Designing a minibinder for a Rufibacter UspA domain-containing protein

Target sequence, possibly one domain of the protein: MTPVLIPSNFQEDTLHCLRELTQTFPGLQLKVVLFHAFGLSSSITELLMLSRRSEEERLVSPDFWKNCRKLQQELPEIASVEQAYFYGTTQVAFKNFLHAHQIAFLIDPGNYRHQTIGRLSQDPKPFLDRCGLPLITVTPWVPQASHGVELEA

Starting binder, 67 residues: GIVEILSIRERRDGDTYTYSVRVRPGPRQFLVEIQLEAESRAAARRAVRRLLRRLYPDARILYRFLQ

A model of the two together, with the target as the first chain:
Amino acid sequence: MTPVLIPSNFQEDTLHCLRELTQTFPGLQLKVVLFHAFGLSSSITELLMLSRRSEEERLVSPDFWKNCRKLQQELPEIASVEQAYFYGTTQVAFKNFLHAHQIAFLIDPGNYRHQTIGRLSQDPKPFLDRCGLPLITVTPWVPQASHGVELEA
Amino acid sequence: GIVEILSIRERRDGDTYTYSVRVRPGPRQFLVEIQLEAESRAAARRAVRRLLRRLYPDARILYRFLQ
């Protein structure tokens, strides 16, 4: 089982990303953690309201989870798909979040564009670059003739 | 199968070095780019090799450049 973290707005582009991952890493059994980042409010009441489990669950459509379950049935490489919300503003807090979820590496979806899903939604891009774990980007490659010098590992 | 390491590029980012490694896993339609922090180019090569053996356990790793 390989825990992987993927930024997500919990929309259809995430489902496309999951399918691409199984094509990119066909030998892995993936524990997918979809995350969305939130900044911190100066209002302690607002922060407590946002972090309540009922509010967190309301931010994602039940249809999205239904589609994730269908995708798991189609793609045995995806062992689980879970959500996790990151509430923080520092790189140290993000590294602690990664450790708490035992993340092995991060995926940067090539076409990911941050969209707010609730108040205080925050673009995670700054956290991804210096997280202390491998960040992997997958870009479609059009087959073409090789031009390099081949060396054995 | 074969997994090709096409390039390793180093960038200084404050007091640390970030390495960007471009990988082509066999005849697949994807380019995989791995970004990681490491203390040296040699450490980066070891970390990437370890990661690629995890990602592609049955593949032979080939470098497209001199080490």

The binder's third strand pairs with the target's Leu135, Thr137 and Thr139 through backbone hydrogen bonds. Alongside, binder Leu51, Leu55 and Tyr56 cover a hydrophobic patch formed by target Phe25, Phe105 and Pro134, while binder Asp13 makes a salt bridge with target Arg130.

Nothing here is measured: all structures and effects on binding are a model's predictions. Each candidate makes swaps in the working design, the best binder so far, and is compared with it. Swaps carry forward only where stated.

1. Problem: What does Gln29→Asp, in a loop, do? Solution: Predicted binding is about the same. Both residues hydrogen-bond to target Trp141 backbone to backbone, which probably makes the side chain unimportant.

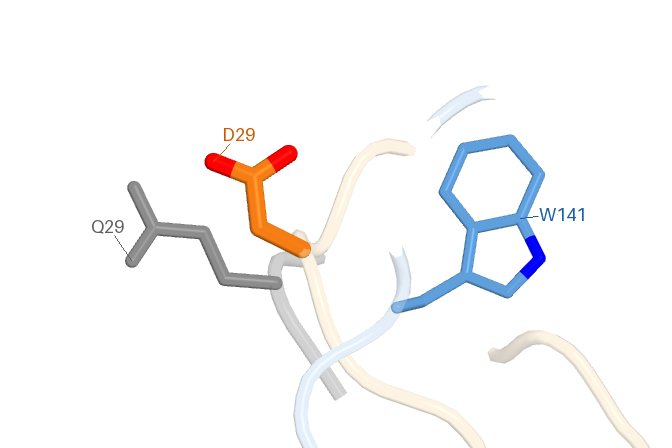
Gln29→Asp beside target Trp141, with the old side chain gray, the new one orange and the target blue. These views use one predicted model apiece and draw its polar contacts as dashes; the discussion ignores those that don't recur across predictions.

2. Problem: How does Val32→His, in the third strand, fare? Solution: It is predicted to weaken binding greatly. Valine only grazes the target, whereas histidine presses against target Thr24 and Val138. The binder shifts, and its Arg28 loses a hydrogen bond to target Gln23. The larger, polar ring may not fit here.

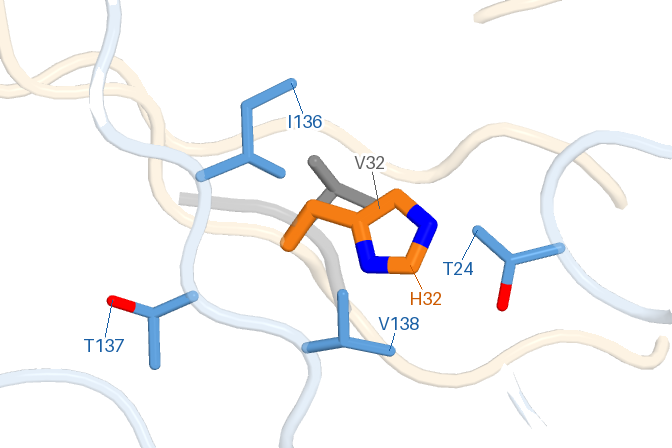
Val32→His with target Thr24, Ile136, Thr137 and Val138, the old binder overlaid on the new pose.

3. Problem: What follows from Ile34→Val, in the same strand? Solution: The model finds binding less likely. Valine rests against target Ile136, which isoleucine only brushes, but binder Arg28 loses its bond to target Gln23. The local contacts do not explain the setback.

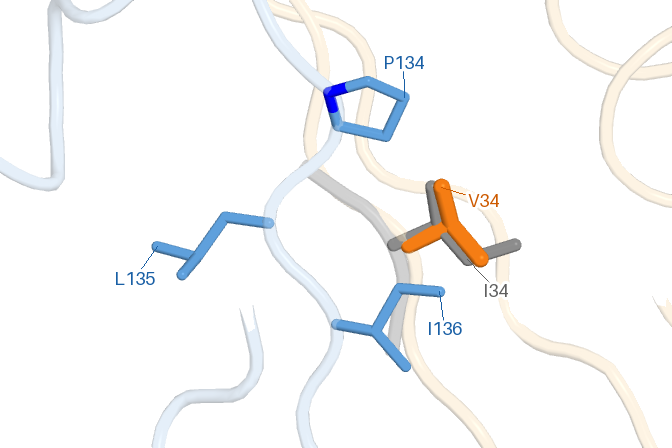
Ile34→Val with target Pro134, Leu135 and Ile136.

4. Problem: Does Phe65→Asn, near the C-terminus, matter? Solution: The prediction hardly moves. Phenylalanine skims target Val149 and Leu151, and asparagine has no lasting contact, so the ring seems dispensable. Binder Gln35 also stops packing against target Leu135.

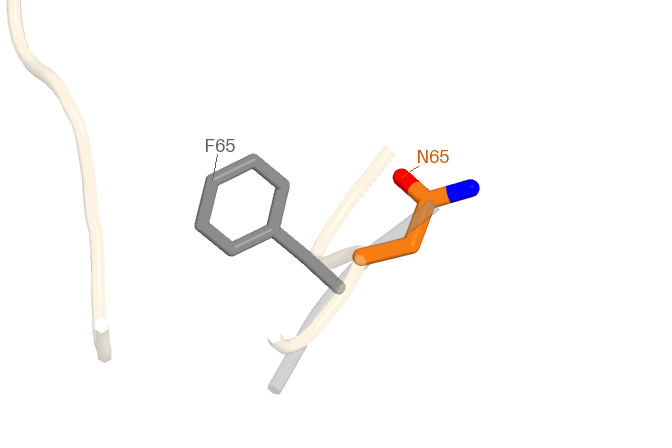
Phe65→Asn, the old binder overlaid on the new pose.

5. Problem: What does Gln35→Phe, in the third strand, do? Solution: Modelled binding stays level. The backbone bond to target Leu135 survives while packing against it is lost, suggesting that the main chain matters more here.

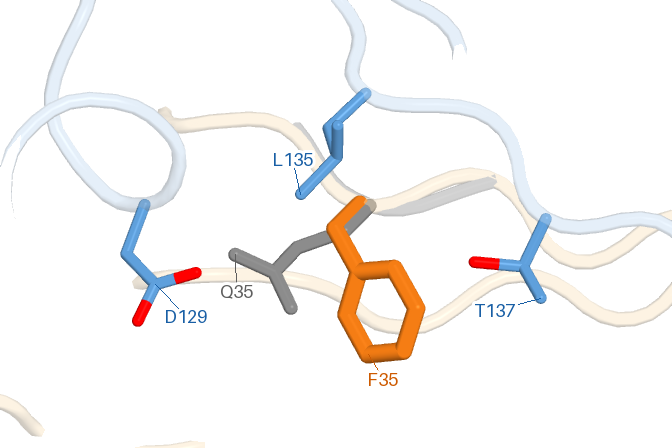
Gln35→Phe with target Asp129, Leu135 and Thr137.

6. Problem: How does Arg49→Trp + Arg54→Glu + Phe65→Tyr fare? Solution: Binding is about as likely, by the model. In the helix, position 49 stays off the target, and position 54 remains marginal, grazing target Leu28 with either charge. Binder Tyr65 makes no stable contact.

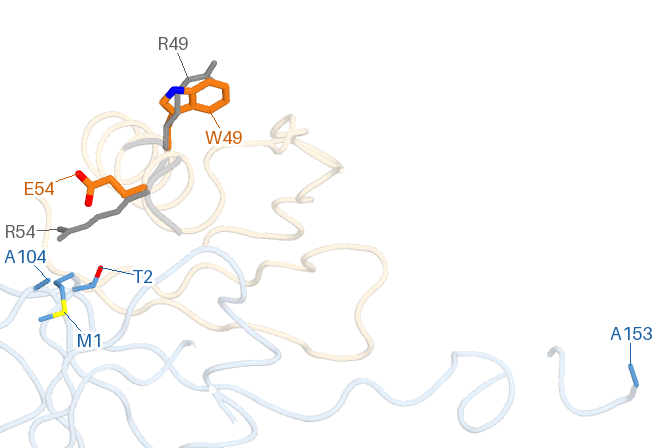
Arg54→Glu and Arg49→Trp with target Met1, Thr2, Ala104 and Ala153.

7. Problem: What comes of Tyr17→Pro, in the second strand? Solution: No real change is predicted, although proline often disrupts strands. Neither residue engages the target, and neighbouring binder Thr16 gains a backbone hydrogen bond to target Arg130.

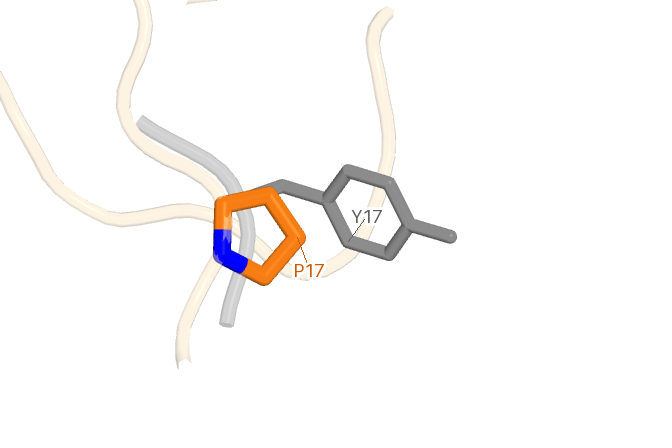
Tyr17→Pro, with no target residue close enough to draw.

8. Problem: What does Arg28→Gln + Glu33→His + Arg54→His do? Solution: It is predicted to strengthen binding and becomes the working design. In the helix, His54 hydrogen-bonds to target Thr2, which arginine only brushes. Binder His33 keeps the backbone bond to target Thr137, while Gln28, in the loop, gives up bonding to target Gln23 and packing against target Pro26. The new bond may help, but no swap is tested alone.

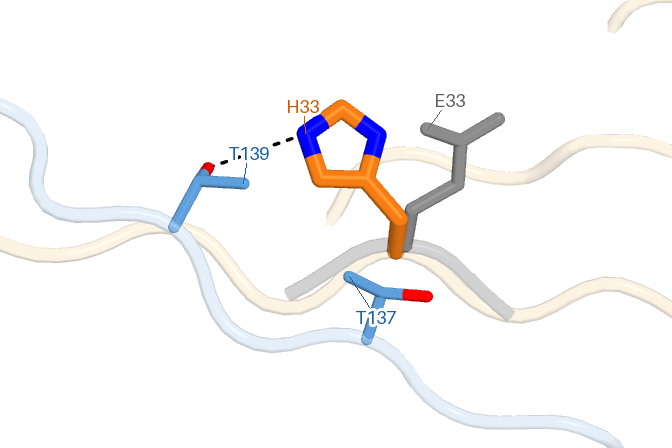
Glu33→His with target Thr137 and Thr139.

9. Problem: What follows from Val32→Thr + Ile34→Phe + Leu51→Ile? Solution: The model makes binding far less likely. Binder Thr32 remains in light contact, Phe34 leans on target Ile136, and Ile51 adds target Phe105 to its contacts. The binder shifts, however, losing backbone bonds to target Thr139 and Trp141. Extra bulk may pry the paired strands apart.

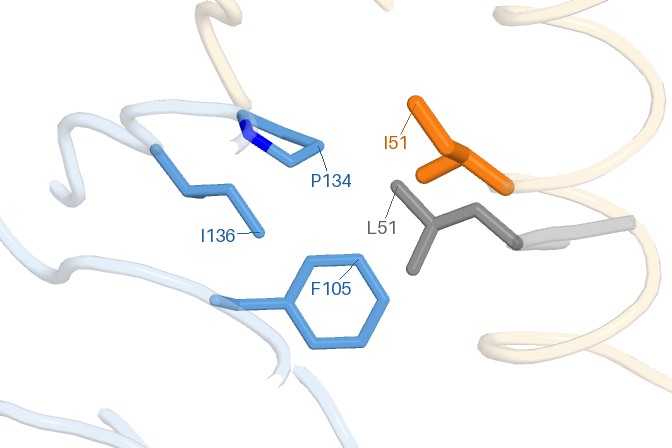
Leu51→Ile with target Phe105, Pro134 and Ile136.

10. Problem: How does Glu39→Asp, in a loop, fare? Solution: Expected binding is essentially unchanged. The swap shortens the side chain and keeps its charge, and neither version holds onto the target.

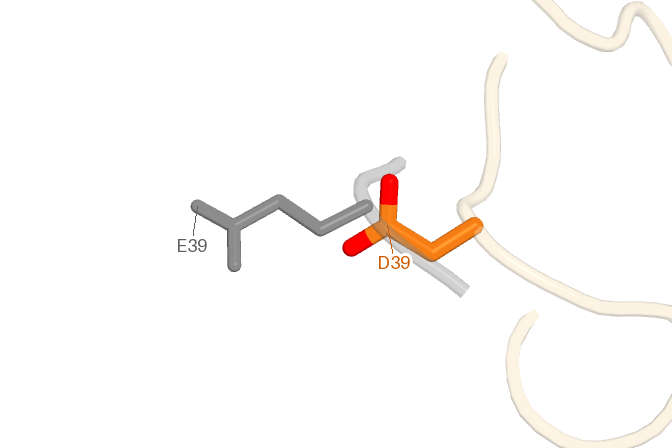
Glu39→Asp, with no target residue close enough to draw.

11. Problem: Does Asp13→Glu + Leu51→Ile + Tyr56→Gly matter? Solution: Predicted binding falls sharply. Binder Glu13 loses the salt bridge to target Arg130, and glycine removes tyrosine's packing against target Phe25 and hydrogen bond to target Thr24. Binder Ile51 again reaches target Phe105, but His54 releases target Thr2. Any of these losses could contribute.

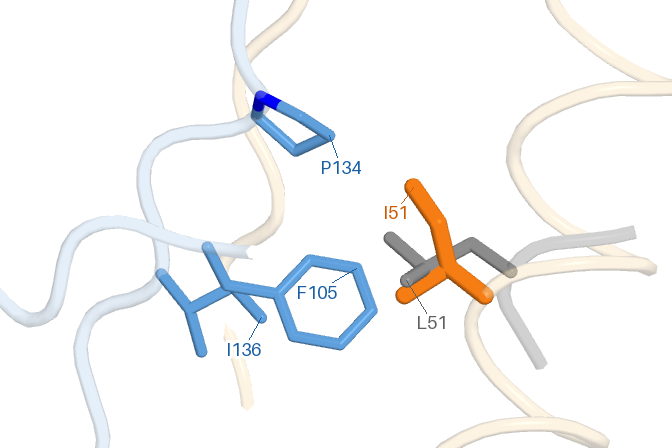
Leu51→Ile with target Phe105, Pro134 and Ile136.

12. Problem: What comes of Arg24→Tyr + Leu31→Phe + Tyr56→Glu? Solution: Much weaker binding is predicted. Binder Tyr24 loses only a glancing contact with target Trp141, and Phe31 preserves leucine's contacts. Binder Glu56 abandons target Thr24 and Phe25. A carboxylate is a poor partner for a phenyl ring, so losing tyrosine is the likeliest cause, though not an isolated one.

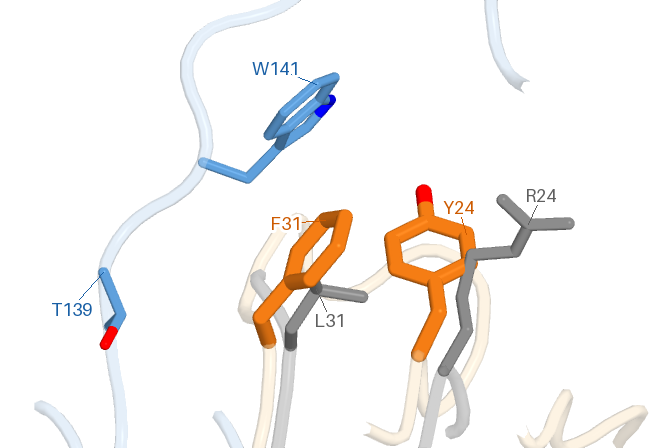
Leu31→Phe and Arg24→Tyr with target Thr139 and Trp141.

13. Problem: What does Phe30→Val + Leu36→Glu + Glu37→Arg, all in the third strand, do? Solution: By the model, this candidate is less likely to bind. Valine keeps contact with target Val138 but leaves target Gln23 and Thr24. Binder Glu36 brings a charge near nonpolar target Pro134, and Arg37 sits close to target Arg130, where like charges probably repel.

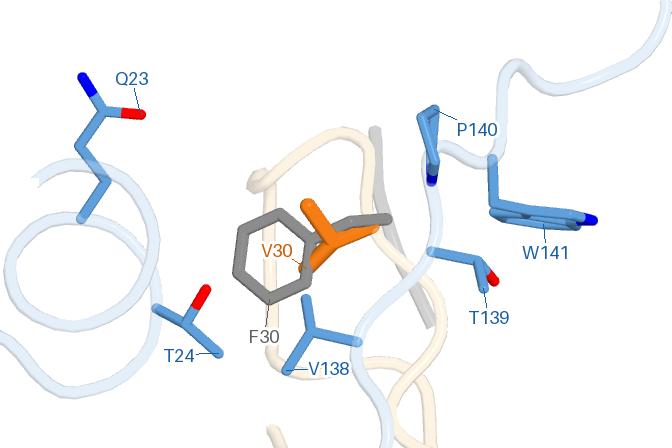
Phe30→Val with target Gln23, Thr24 and Val138 through Trp141.

14. Problem: How does Phe30→Val fare alone? Solution: The model favors it, and it joins the working design. Valine again keeps only the packing against target Val138, and binder Gln28 gains a hydrogen bond to the backbone of target Thr24, perhaps using room the ring vacates. The previous setback therefore seems to come from Leu36→Glu, Glu37→Arg or both.

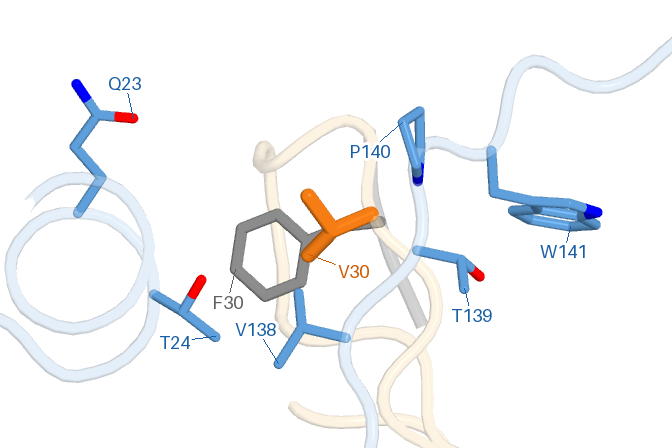
Phe30→Val with target Gln23, Thr24 and Val138 through Trp141.

15. Problem: What follows from Arg22→Met, in the second strand? Solution: Predicted binding holds steady. Neither residue has a lasting target contact. Hydrogen bonds from binder Gln28 and Glu37 to target Thr24 and Gly132 disappear, suggesting that neither is essential.

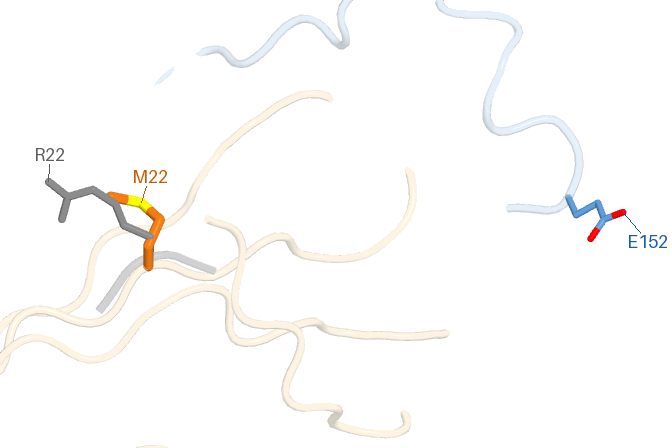
Arg22→Met with target Glu152.

16. Problem: What comes of Arg22→Leu + Ile34→Leu + Glu37→Leu? Solution: The swaps are predicted to weaken binding. Position 22 stays off the target, and binder Leu34 meets target Ile136 as isoleucine now does. Binder Leu37 loses the bond to target Gly132, and Gln28 its bond to target Thr24. Candidate 15 tolerates both losses, so side-chain shape at 34 may matter.

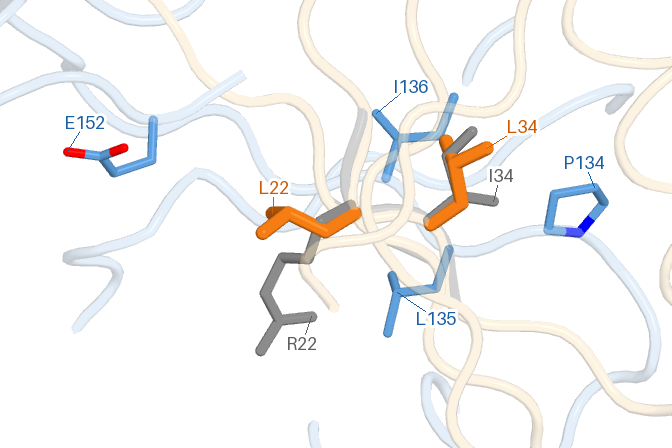
Ile34→Leu and Arg22→Leu with target Pro134, Leu135, Ile136 and Glu152.

17. Problem: How does Val30→His + Val32→Ile + Ile34→Pro fare? Solution: Binding becomes less likely in the model. Binder His30 trades target Val138 for target Pro140 and Trp141, and Ile32 takes over packing against target Ile136 as Pro34 withdraws. Binder Gln28 and Gln29 lose their hydrogen bonds. Proline, lacking a backbone NH, may distort the pairing strand.

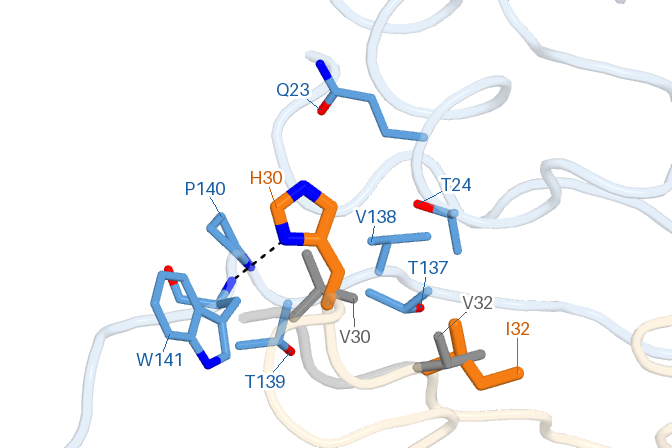
Val30→His and Val32→Ile with target Gln23, Thr24 and Thr137 through Trp141.

18. Problem: What does Ser7→Ala + Glu37→Ser + Leu51→Met do? Solution: A large drop in binding is predicted. Position 7 stays off the target, and binder Ser37 loses the bond to target Gly132. Methionine reaches target Phe105 as well as Pro134, and nearby hydrophobic contacts grow, but binder Gln28, Gln35 and Tyr56 lose hydrogen bonds to the target backbone. Repacking may displace these polar groups, though the responsible swap is uncertain.

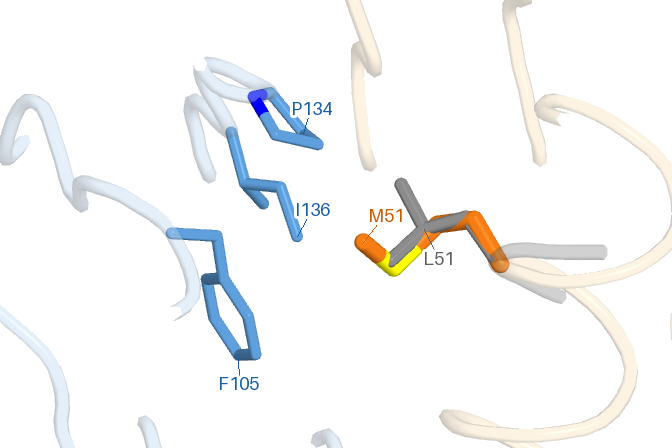
Leu51→Met with target Phe105, Pro134 and Ile136.

The best design overall is candidate 14, which carries Arg28→Gln + Phe30→Val + Glu33→His + Arg54→His. It is predicted to bind better than the start, with a confidently modelled interface.

Final sequence: GIVEILSIRERRDGDTYTYSVRVRPGPQQVLVHIQLEAESRAAARRAVRRLLRHLYPDARILYRFLQ

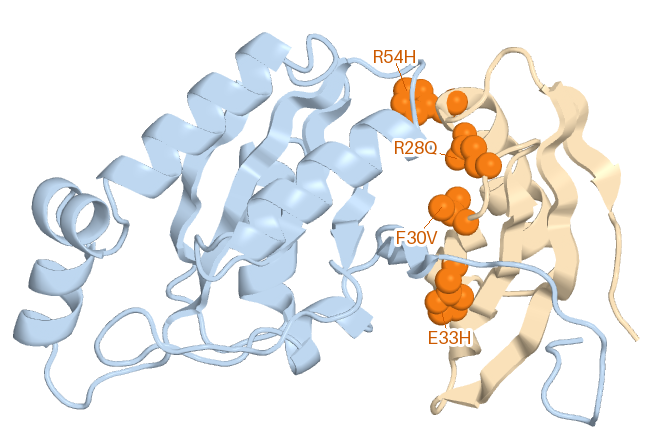
The final complex, with the target pale blue, the binder pale orange and the changed side chains as orange spheres.

The predictions favor a binder whose backbone at positions 29, 31, 33 and 35 pairs with target Trp141, Thr139, Thr137 and Leu135. Side chains at 29 and 35 can vary. The intervening positions appear choosier, preferring modest, beta-branched hydrophobic residues: valine at 30 against target Val138, valine at 32, and isoleucine at 34 against target Ile136.

Beside this strand, the favored design keeps Leu51, Leu55 and aromatic Tyr56 over the target's hydrophobic patch. Its polar contacts include Asp13 with target Arg130, His54 with target Thr2, and Gln28 with target Thr24.

The predictions argue directly against histidine at 32 and valine at 34. Less certainly, because the swaps come in groups, they discourage removing Tyr56, replacing Leu51 or Glu37, and placing positive charge near target Arg130. Added packing does not rescue the candidates that shift the binder or break its strand pairing.